Engineer: The target is HPr, the phosphocarrier protein of the phosphotransferase system, from Gammaproteobacteria: MPKIERDLQIVNKLGLHARAAIQLVQLTQQFDAEVTVCNQHKQAPANSVMGLLMLETAQGHAIRVVAEGPDAQAAMDAVARLVADRFNESE

The starting antibody Fv, numbered sequentially along each chain, is: VH: QVQLQQSGPRLVRPSQTLSLTCAISGDSVTSDSVRWSWIRQSPSRGLEWLGRTNYKSSRFNKYAVSVESRITVNPDTSRNQFTLQLNSVTPEDTALYYCARLSRGYYGFYYFDYWGQGTLVTVSS VL: QSALTQPASVSGSPGQSITISCTGTSSDVGTYPGIHWYQQHPDKAPKVLLYEVSKRASGVSSRFSGSKSGNTASLTISGLQAEDQADYHCQSVKIGNNAVFGGGTKLTVL

Co-folded model of the target and the binder:
Amino acid sequence: MPKIERDLQIVNKLGLHARAAIQLVQLTQQFDAEVTVCNQHKQAPANSVMGLLMLETAQGHAIRVVAEGPDAQAAMDAVARLVADRFNESE
Amino acid sequence: QVQLQQSGPRLVRPSQTLSLTCAISGDSVTSDSVRWSWIRQSPSRGLEWLGRTNYKSSRFNKYAVSVESRITVNPDTSRNQFTLQLNSVTPEDTALYYCARLSRGYYGFYYFDYWGQGTLVTVSS
Amino acid sequence: QSALTQPASVSGSPGQSITISCTGTSSDVGTYPGIHWYQQHPDKAPKVLLYEVSKRASGVSSRFSGSKSGNTASLTISGLQAEDQADYHCQSVKIGNNAVFGGGTKLTVL
């Protein structure tokens, strides 16, 4: 099964807060892939809103995203786009 | 041209298993770029997505939470088709059942671009 | 039950433009570009019209357009024609459900 990793920088003002985490879970559930989000200290599966919130990731922080499965590349591309688009927040 | 042809019984008794088949022409059940799904429609609940299959690994099959304990969707590569099995049916499972192909948009969201003709399944004694 | 609200019915005369709304929450329609629209004629399967808010499916007339503002997505049909009389369904997602549909809107062409 394909496994890929990518470092992304959080660019939205509020970081990985509740609405951002919900969007990430809703997006990643569309893909046939297991997605994990990591920071320097913790990791959480991208299917857990609470797990993502416990990462306490703020604007300017880096996360590492790991995707594995038949849709790993598509999932990674979509996650990178969501992060780059500031989780669809104006700031 | 992609076409989906459904078959299966139209009457099922309560507590039994509902089984439907969707035959694919113009595409392959093993195509990596699409997925294969079942949806149902009733007057009281409208359209409801039920689940989709991934032919490479059943580990990645996805099912709606409301039915996930009773549903299986399986590919059949030798006949280029896929099936729905819904266990322990009740009259609440009476609906018009569709198979459909899922294509992925630019942002990664699946949408249903080809649908079967529909099969009305009644669950009744 | 549907998590997305559509008007039960709308009507218009030939040549008019009409708009069908699909209202959700900030956590689905408000934040996702994955809003899709389907047309369903009586006794027929649904057929995709628009995907990802505004992109037209193959063969769909430019009379059909889509937009999104706040928590509401909109399907607009310009130059209304008799064959546009059908049910229209929007689709989004929520956690635990890869496809969530609106209740549908019956369009009557007068």

Analyst: All structures and binding outcomes here are computed predictions, and none comes from a laboratory measurement.

Engineer: What happens with heavy Ser57 to Gly in CDR-H2 and light Ser27 to Ile in CDR-L1?

Analyst: Predicted affinity increases, and both mutations enter the baseline. Light Ser27 makes a backbone hydrogen bond to target Gln26, whereas the larger, nonpolar Ile rests against target Ile22 and Gln26. Heavy Ser57 only grazes target Met1, and Gly has no lasting contact. Either mutation could account for the gain.

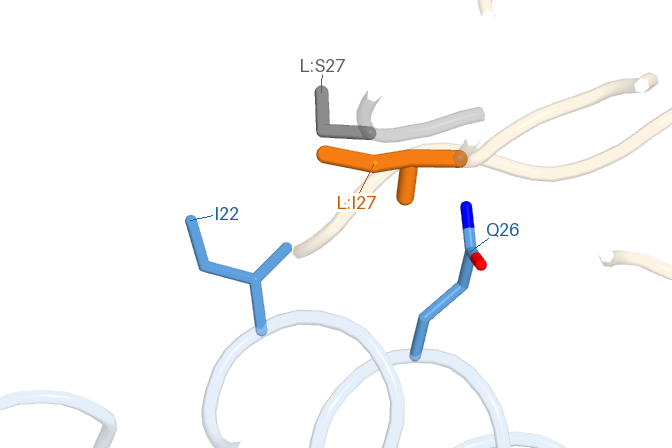
Light Ser27 to Ile beside target Ile22 and Gln26, with the old side chain gray, the new one orange and target residues blue. Here and below, any dashes link polar atoms that lie close in one sampled model; the text goes by what most predictions agree on, which may be fewer bonds.

Engineer: How about light Lys55 to Asn in CDR-L2 with light Val93 to Ser in CDR-L3?

Analyst: Predicted binding is much weaker than the baseline's. Light Val93 nestles against target Gln26, Gln29 and Gln30, while light Lys55 has no regular partner. The mutant cannot be placed reliably on the target, so it is only an inference that the small, polar Ser gives up useful packing.

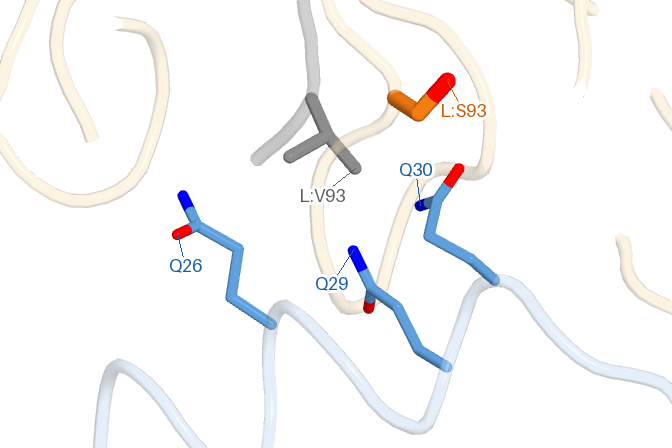
Light Val93 to Ser, with target Gln26, Gln29 and Gln30.

Engineer: And heavy Asn54 to Tyr in CDR-H2, paired with light Val93 to Asn?

Analyst: This mutant underperforms badly in silico. Heavy Asn54 hydrogen-bonds to target Asp32, but Tyr merely brushes Asp32 and Pro70. Light Asn93 keeps target Gln30 and loses Gln26 and Gln29. Elsewhere, heavy Arg59 loses its salt bridges while CDR-H3 gains contacts with target Phe31 and Arg81, which suggests a shifted fit.

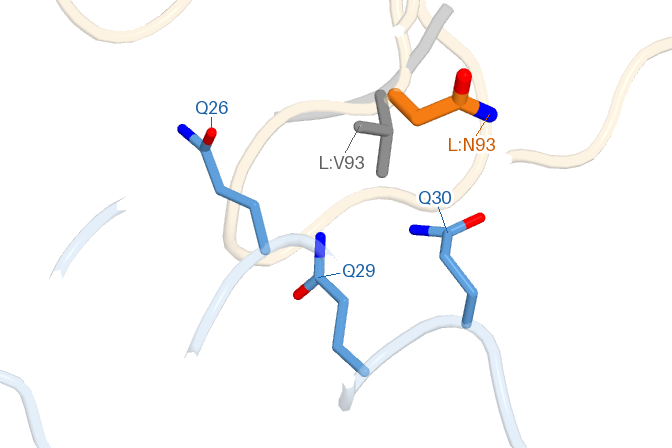
Light Val93 to Asn near target Gln26, Gln29 and Gln30.

Engineer: What comes of heavy Phe60 to Arg in CDR-H2 and light Asn98 to Leu in CDR-L3?

Analyst: Predicted affinity is about the same, so the baseline stays. Heavy Phe60 lies against target Met1, Asp32, Gly69 and Pro70; Arg instead forms salt bridges with Asp32 and Glu34. Light Leu98 touches target Gln29 and Gln30 without Asn's hydrogen bonds. Heavy Tyr55 gains contacts, but heavy Arg35 loses its bridge to target Asp71, and heavy Arg52 and Asn54 lose their bonds to target Asp32. Gains and losses may cancel.

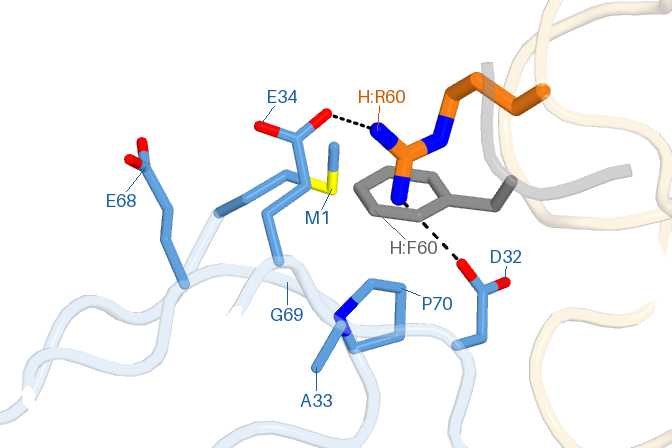
Heavy Phe60 to Arg among target residues including Met1, Asp32, Glu34 and Pro70.

Engineer: What about heavy Arg35 to Tyr in CDR-H1 with heavy Phe60 to Leu?

Analyst: Predicted affinity is far lower, and no dependable bound arrangement emerges. In the baseline, heavy Arg35 forms salt bridges with target Asp32 and Asp71, which neutral Tyr cannot do. That lost charge is a plausible cause, though replacing the ring of heavy Phe60 with the smaller Leu may also cost packing.

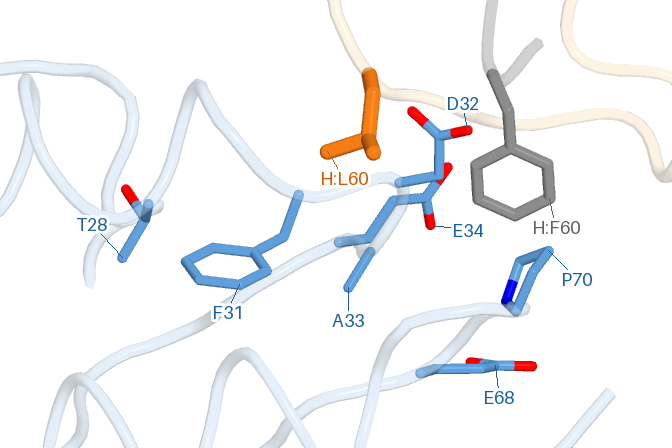
Heavy Phe60 to Leu, with target residues including Asp32, Glu34 and Pro70.

Engineer: Suppose the mutations are heavy Arg59 to Tyr in CDR-H2 and light Thr31 to Glu in CDR-L1?

Analyst: That is expected to be a much weaker binder. Heavy Arg59 pairs with target Glu34 and Glu68, and light Thr31 hydrogen-bonds to target Gln23 and touches Asn88. The mutant's placement is too uncertain to give new contacts, but removing a positive charge that faces glutamates could well contribute.

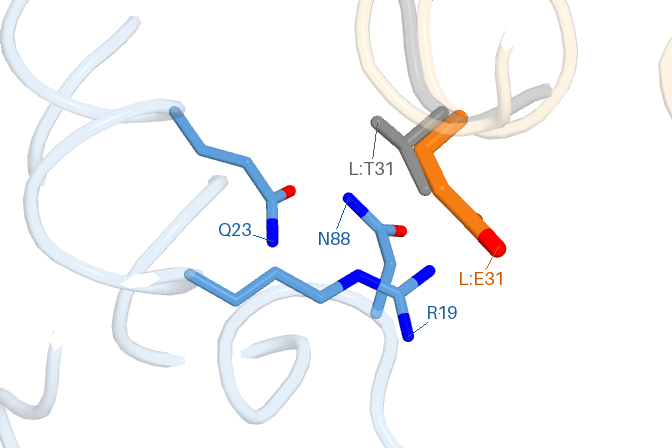
Light Thr31 to Glu alongside target Arg19, Gln23 and Asn88.

Engineer: Within CDR-L3, what do light Val93 to Phe and light Asn98 to Pro do?

Analyst: Predicted affinity decreases sharply. Light Phe93 still meets target Gln26 and Gln30 and adds a backbone hydrogen bond to Gln26, but loses Gln29. Light Pro98 hardly reaches target Gln29 and Gln30, where Asn makes hydrogen bonds. Light Tyr32 also trades target Gln30 for Gln23 and Leu27. Phe's bulk or Pro's rigid backbone may disturb the fit along this helix.

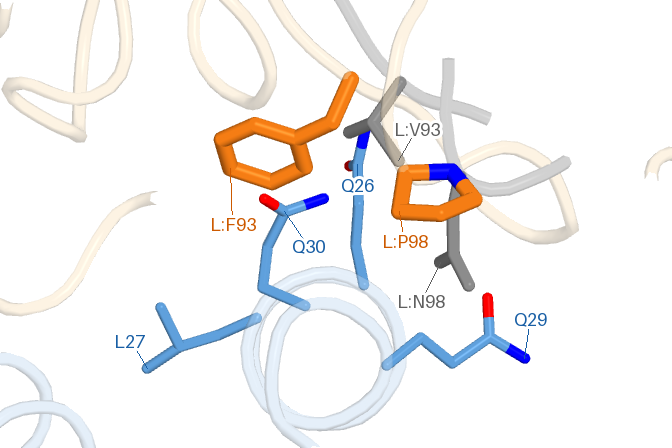
Light Val93 to Phe and light Asn98 to Pro, with target Gln26, Leu27, Gln29 and Gln30.

Engineer: How does heavy Asn54 to Tyr fare with light Tyr32 to Phe in CDR-L1?

Analyst: Predicted binding is far weaker, with no trustworthy model of the complex. Light Tyr32 lies against target Gln26 and Gln30 and hydrogen-bonds to Gln30; Phe keeps the ring but lacks the hydroxyl. Heavy Asn54, which bonds to target Asp32, gives way to a much larger residue. Both mutants carrying heavy Tyr54 fall far behind, which makes it a suspect without isolating it.

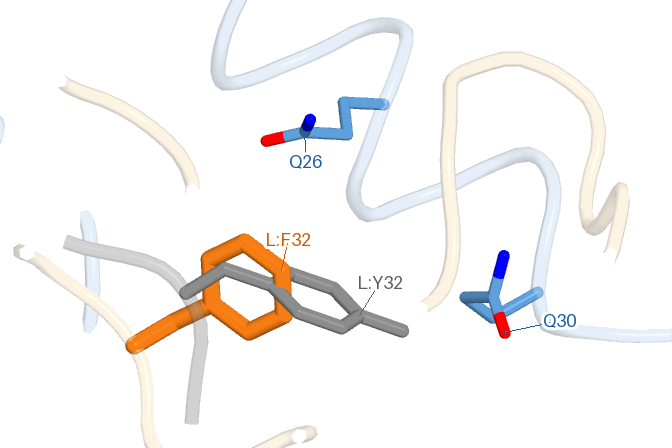
Light Tyr32 to Phe next to target Gln26 and Gln30.

Engineer: What of heavy Arg52 to Leu and heavy Arg59 to Tyr, both in CDR-H2?

Analyst: In silico, the pair underperforms by a wide margin. Heavy Arg52 bridges to target Asp32 and hydrogen-bonds to the backbone of Gln30, while heavy Arg59 engages target Glu34 and Glu68. Where the mutant would sit is unclear, but neither replacement is charged, so a poorer match to this acidic patch is a reasonable explanation.

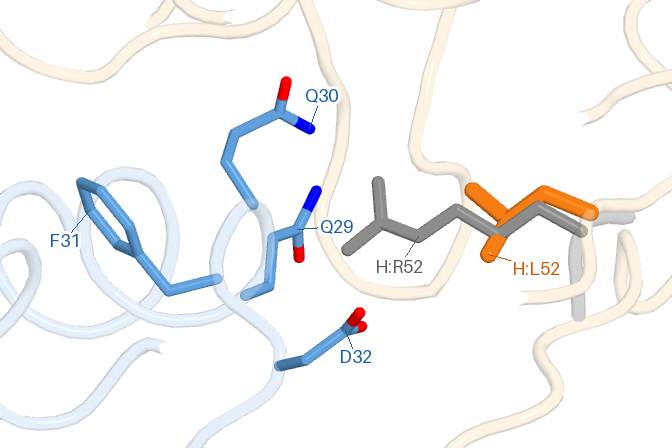
Heavy Arg52 to Leu, with target Gln29, Gln30, Phe31 and Asp32.

Engineer: And heavy Arg59 to Gly together with light Tyr32 to Arg?

Analyst: Predicted affinity is much lower. Heavy Gly59 has no side chain to reach the target's glutamates, and light Arg32 keeps target Gln26 but lets go of Gln30. CDR-H3 gains contacts with target Phe31 and Arg81, while heavy Tyr110 loses its hydrogen bond to target Asp71. Both mutations remove interactions, so either could be responsible.

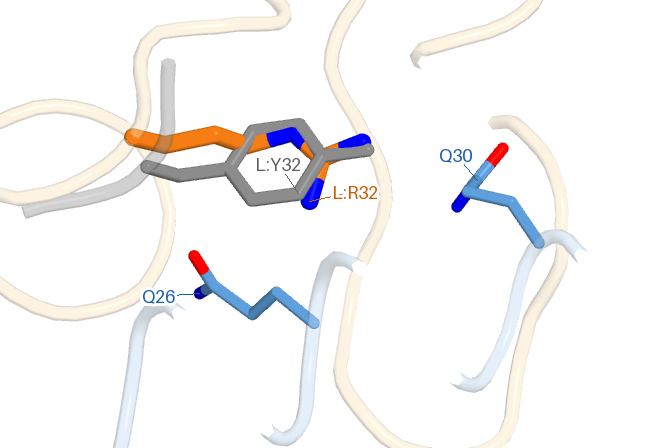
Light Tyr32 to Arg beside target Gln26 and Gln30.

Engineer: What follows from light Ile27 to Leu and light Asn98 to Leu?

Analyst: Predicted binding is essentially unchanged, and neither mutation is kept. Light Leu27 retains the nonpolar contact with target Ile22 and meets Gln26 through a backbone hydrogen bond. Light Leu98 still leans on target Gln29 but lacks Asn's hydrogen bonds. Both mutants with light Leu98 hold level, suggesting that those bonds are dispensable.

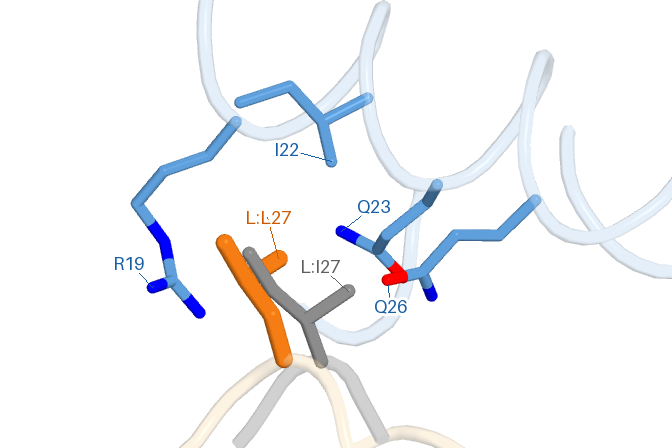
Light Ile27 to Leu, with target Arg19, Ile22, Gln23 and Gln26.

Engineer: What if light Ile27 to Leu comes with light Tyr32 to Arg?

Analyst: Then predicted affinity decreases. Light Leu27 contacts target Ile22 and Gln23, but light Arg32 only skims target Gln26 and Gln30, losing Tyr's packing and hydrogen bond. Since light Leu27 seems tolerated in the previous mutant, the likelier cause is that flexible Arg substitutes poorly for a flat ring against this helix.

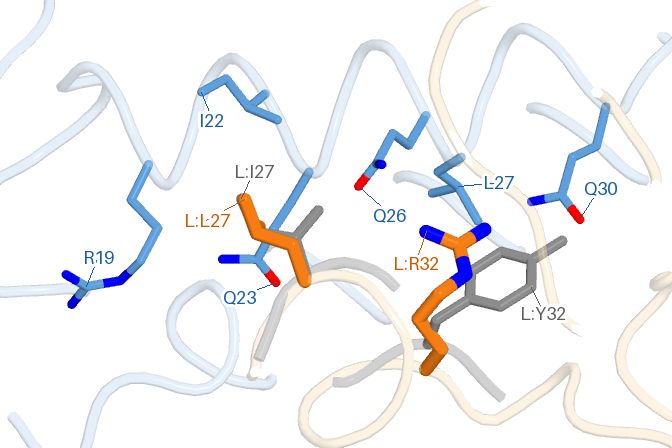
Light Ile27 to Leu and light Tyr32 to Arg, with target residues including Ile22, Gln23, Gln26 and Gln30.

Engineer: In CDR-H3, how do heavy Phe109 to Tyr and heavy Tyr110 to Leu fare?

Analyst: They outperform the baseline in silico, and both are carried forward. Heavy Tyr109 preserves the ring's contact with target Leu27 and Gln30. Heavy Leu110 gives up Tyr's hydrogen bond to target Asp71 for packing and a backbone hydrogen bond at Gln30. Heavy Arg104 now bonds to the backbone of target Gln30 and touches Phe31, while heavy Arg59 loses its bridge to target Glu68. A closer fit around the helix's end may explain the gain, though neither mutation can be credited alone.

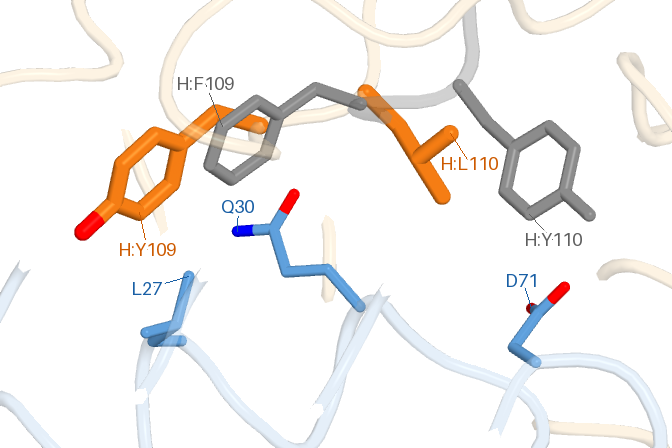
Heavy Phe109 to Tyr and heavy Tyr110 to Leu, with target Leu27, Gln30 and Asp71.

Engineer: What is the effect of heavy Arg104 to Tyr in CDR-H3 with light Tyr32 to Glu?

Analyst: The mutant is expected to be a weaker binder than the new baseline. Heavy Tyr104 keeps the contacts with target Gln30 and Phe31, but the salt bridge to Asp71 becomes a hydrogen bond. Light Glu32 scarcely meets target Gln26 and loses the bond to Gln30. The cost may come from the lost charge pairing, the lost ring, or both.

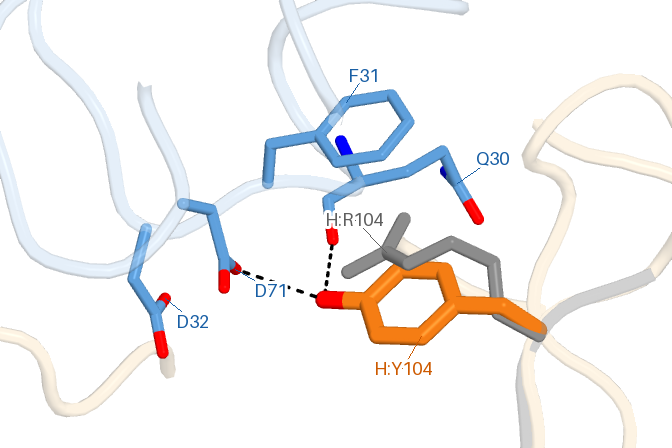
Heavy Arg104 to Tyr near target Gln30, Phe31, Asp32 and Asp71.

Engineer: And light Ile27 to Ser with light Pro33 to Tyr, both in CDR-L1?

Analyst: Predicted binding is stronger, and this mutant becomes the baseline. Light Pro33 makes only glancing contact with target Asn88, whereas Tyr settles against it, joined by light Tyr32. Light Ser27 largely releases target Ile22 and Gln26, and light Asn97 gains a backbone hydrogen bond to target Gln29. Aromatic packing at target Asn88 may help, although the mutations are not separated. Ile at light 27 appears unnecessary in this setting.

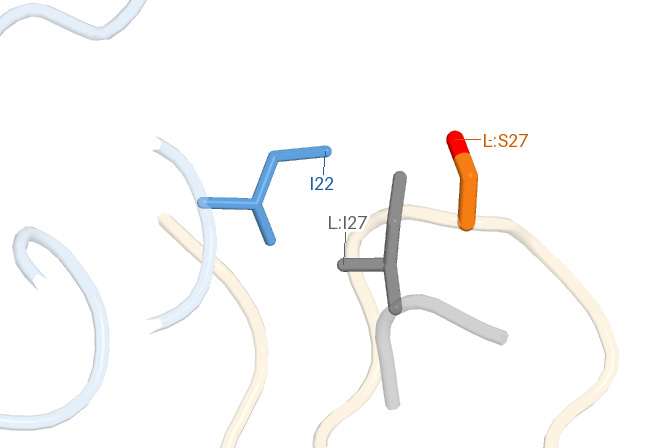
Light Ile27 to Ser beside target Ile22.

Engineer: Which design is best overall?

Analyst: This last baseline, whose predicted affinity is far higher than the starting design's and whose interface is modelled with confidence. It carries heavy Ser57 to Gly, heavy Phe109 to Tyr, heavy Tyr110 to Leu and light Pro33 to Tyr, with light 27 back at Ser. Its sequence is: VH: QVQLQQSGPRLVRPSQTLSLTCAISGDSVTSDSVRWSWIRQSPSRGLEWLGRTNYKGSRFNKYAVSVESRITVNPDTSRNQFTLQLNSVTPEDTALYYCARLSRGYYGYLYFDYWGQGTLVTVSS VL: QSALTQPASVSGSPGQSITISCTGTSSDVGTYYGIHWYQQHPDKAPKVLLYEVSKRASGVSSRFSGSKSGNTASLTISGLQAEDQADYHCQSVKIGNNAVFGGGTKLTVL

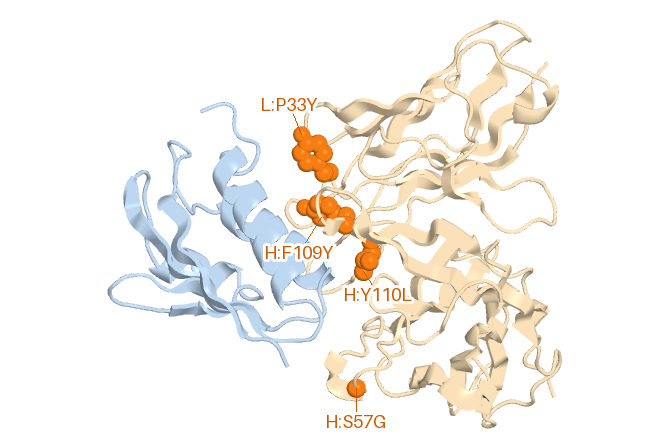
The whole final complex, with the target pale blue, the binder pale orange and side chains that differ from the start as orange spheres.

Engineer: So what does this target want from a binder?

Analyst: The predictions favor positive charge facing its acidic patch: heavy Arg35, Arg52, Arg59 and Arg104 opposite target Asp32, Glu34 and Asp71, supported by the small, polar heavy Asn54. Next to them heavy Phe60 supplies packing, and a mutant with another Arg there shows no net gain.

Along the helix from target Ile22 to Gln30, they favor aromatic and nonpolar side chains: heavy Tyr109 and Leu110, light Tyr32 and Ile95, and the compact light Val93, with CDR-L3 making backbone hydrogen bonds to target Gln29. Tyrosines also cover target Arg81, from heavy 106 and 107, and target Asn88, from light 32 and 33. Light 27 appears flexible in what it accepts, and light 98 seems to tolerate Leu.

Because the mutations come in pairs, individual preferences remain inferences. With that limit, the predictions argue against removing the interface arginines, replacing light Tyr32, making light 93 polar or bulky, and placing Tyr at heavy 54 or Pro at light 98.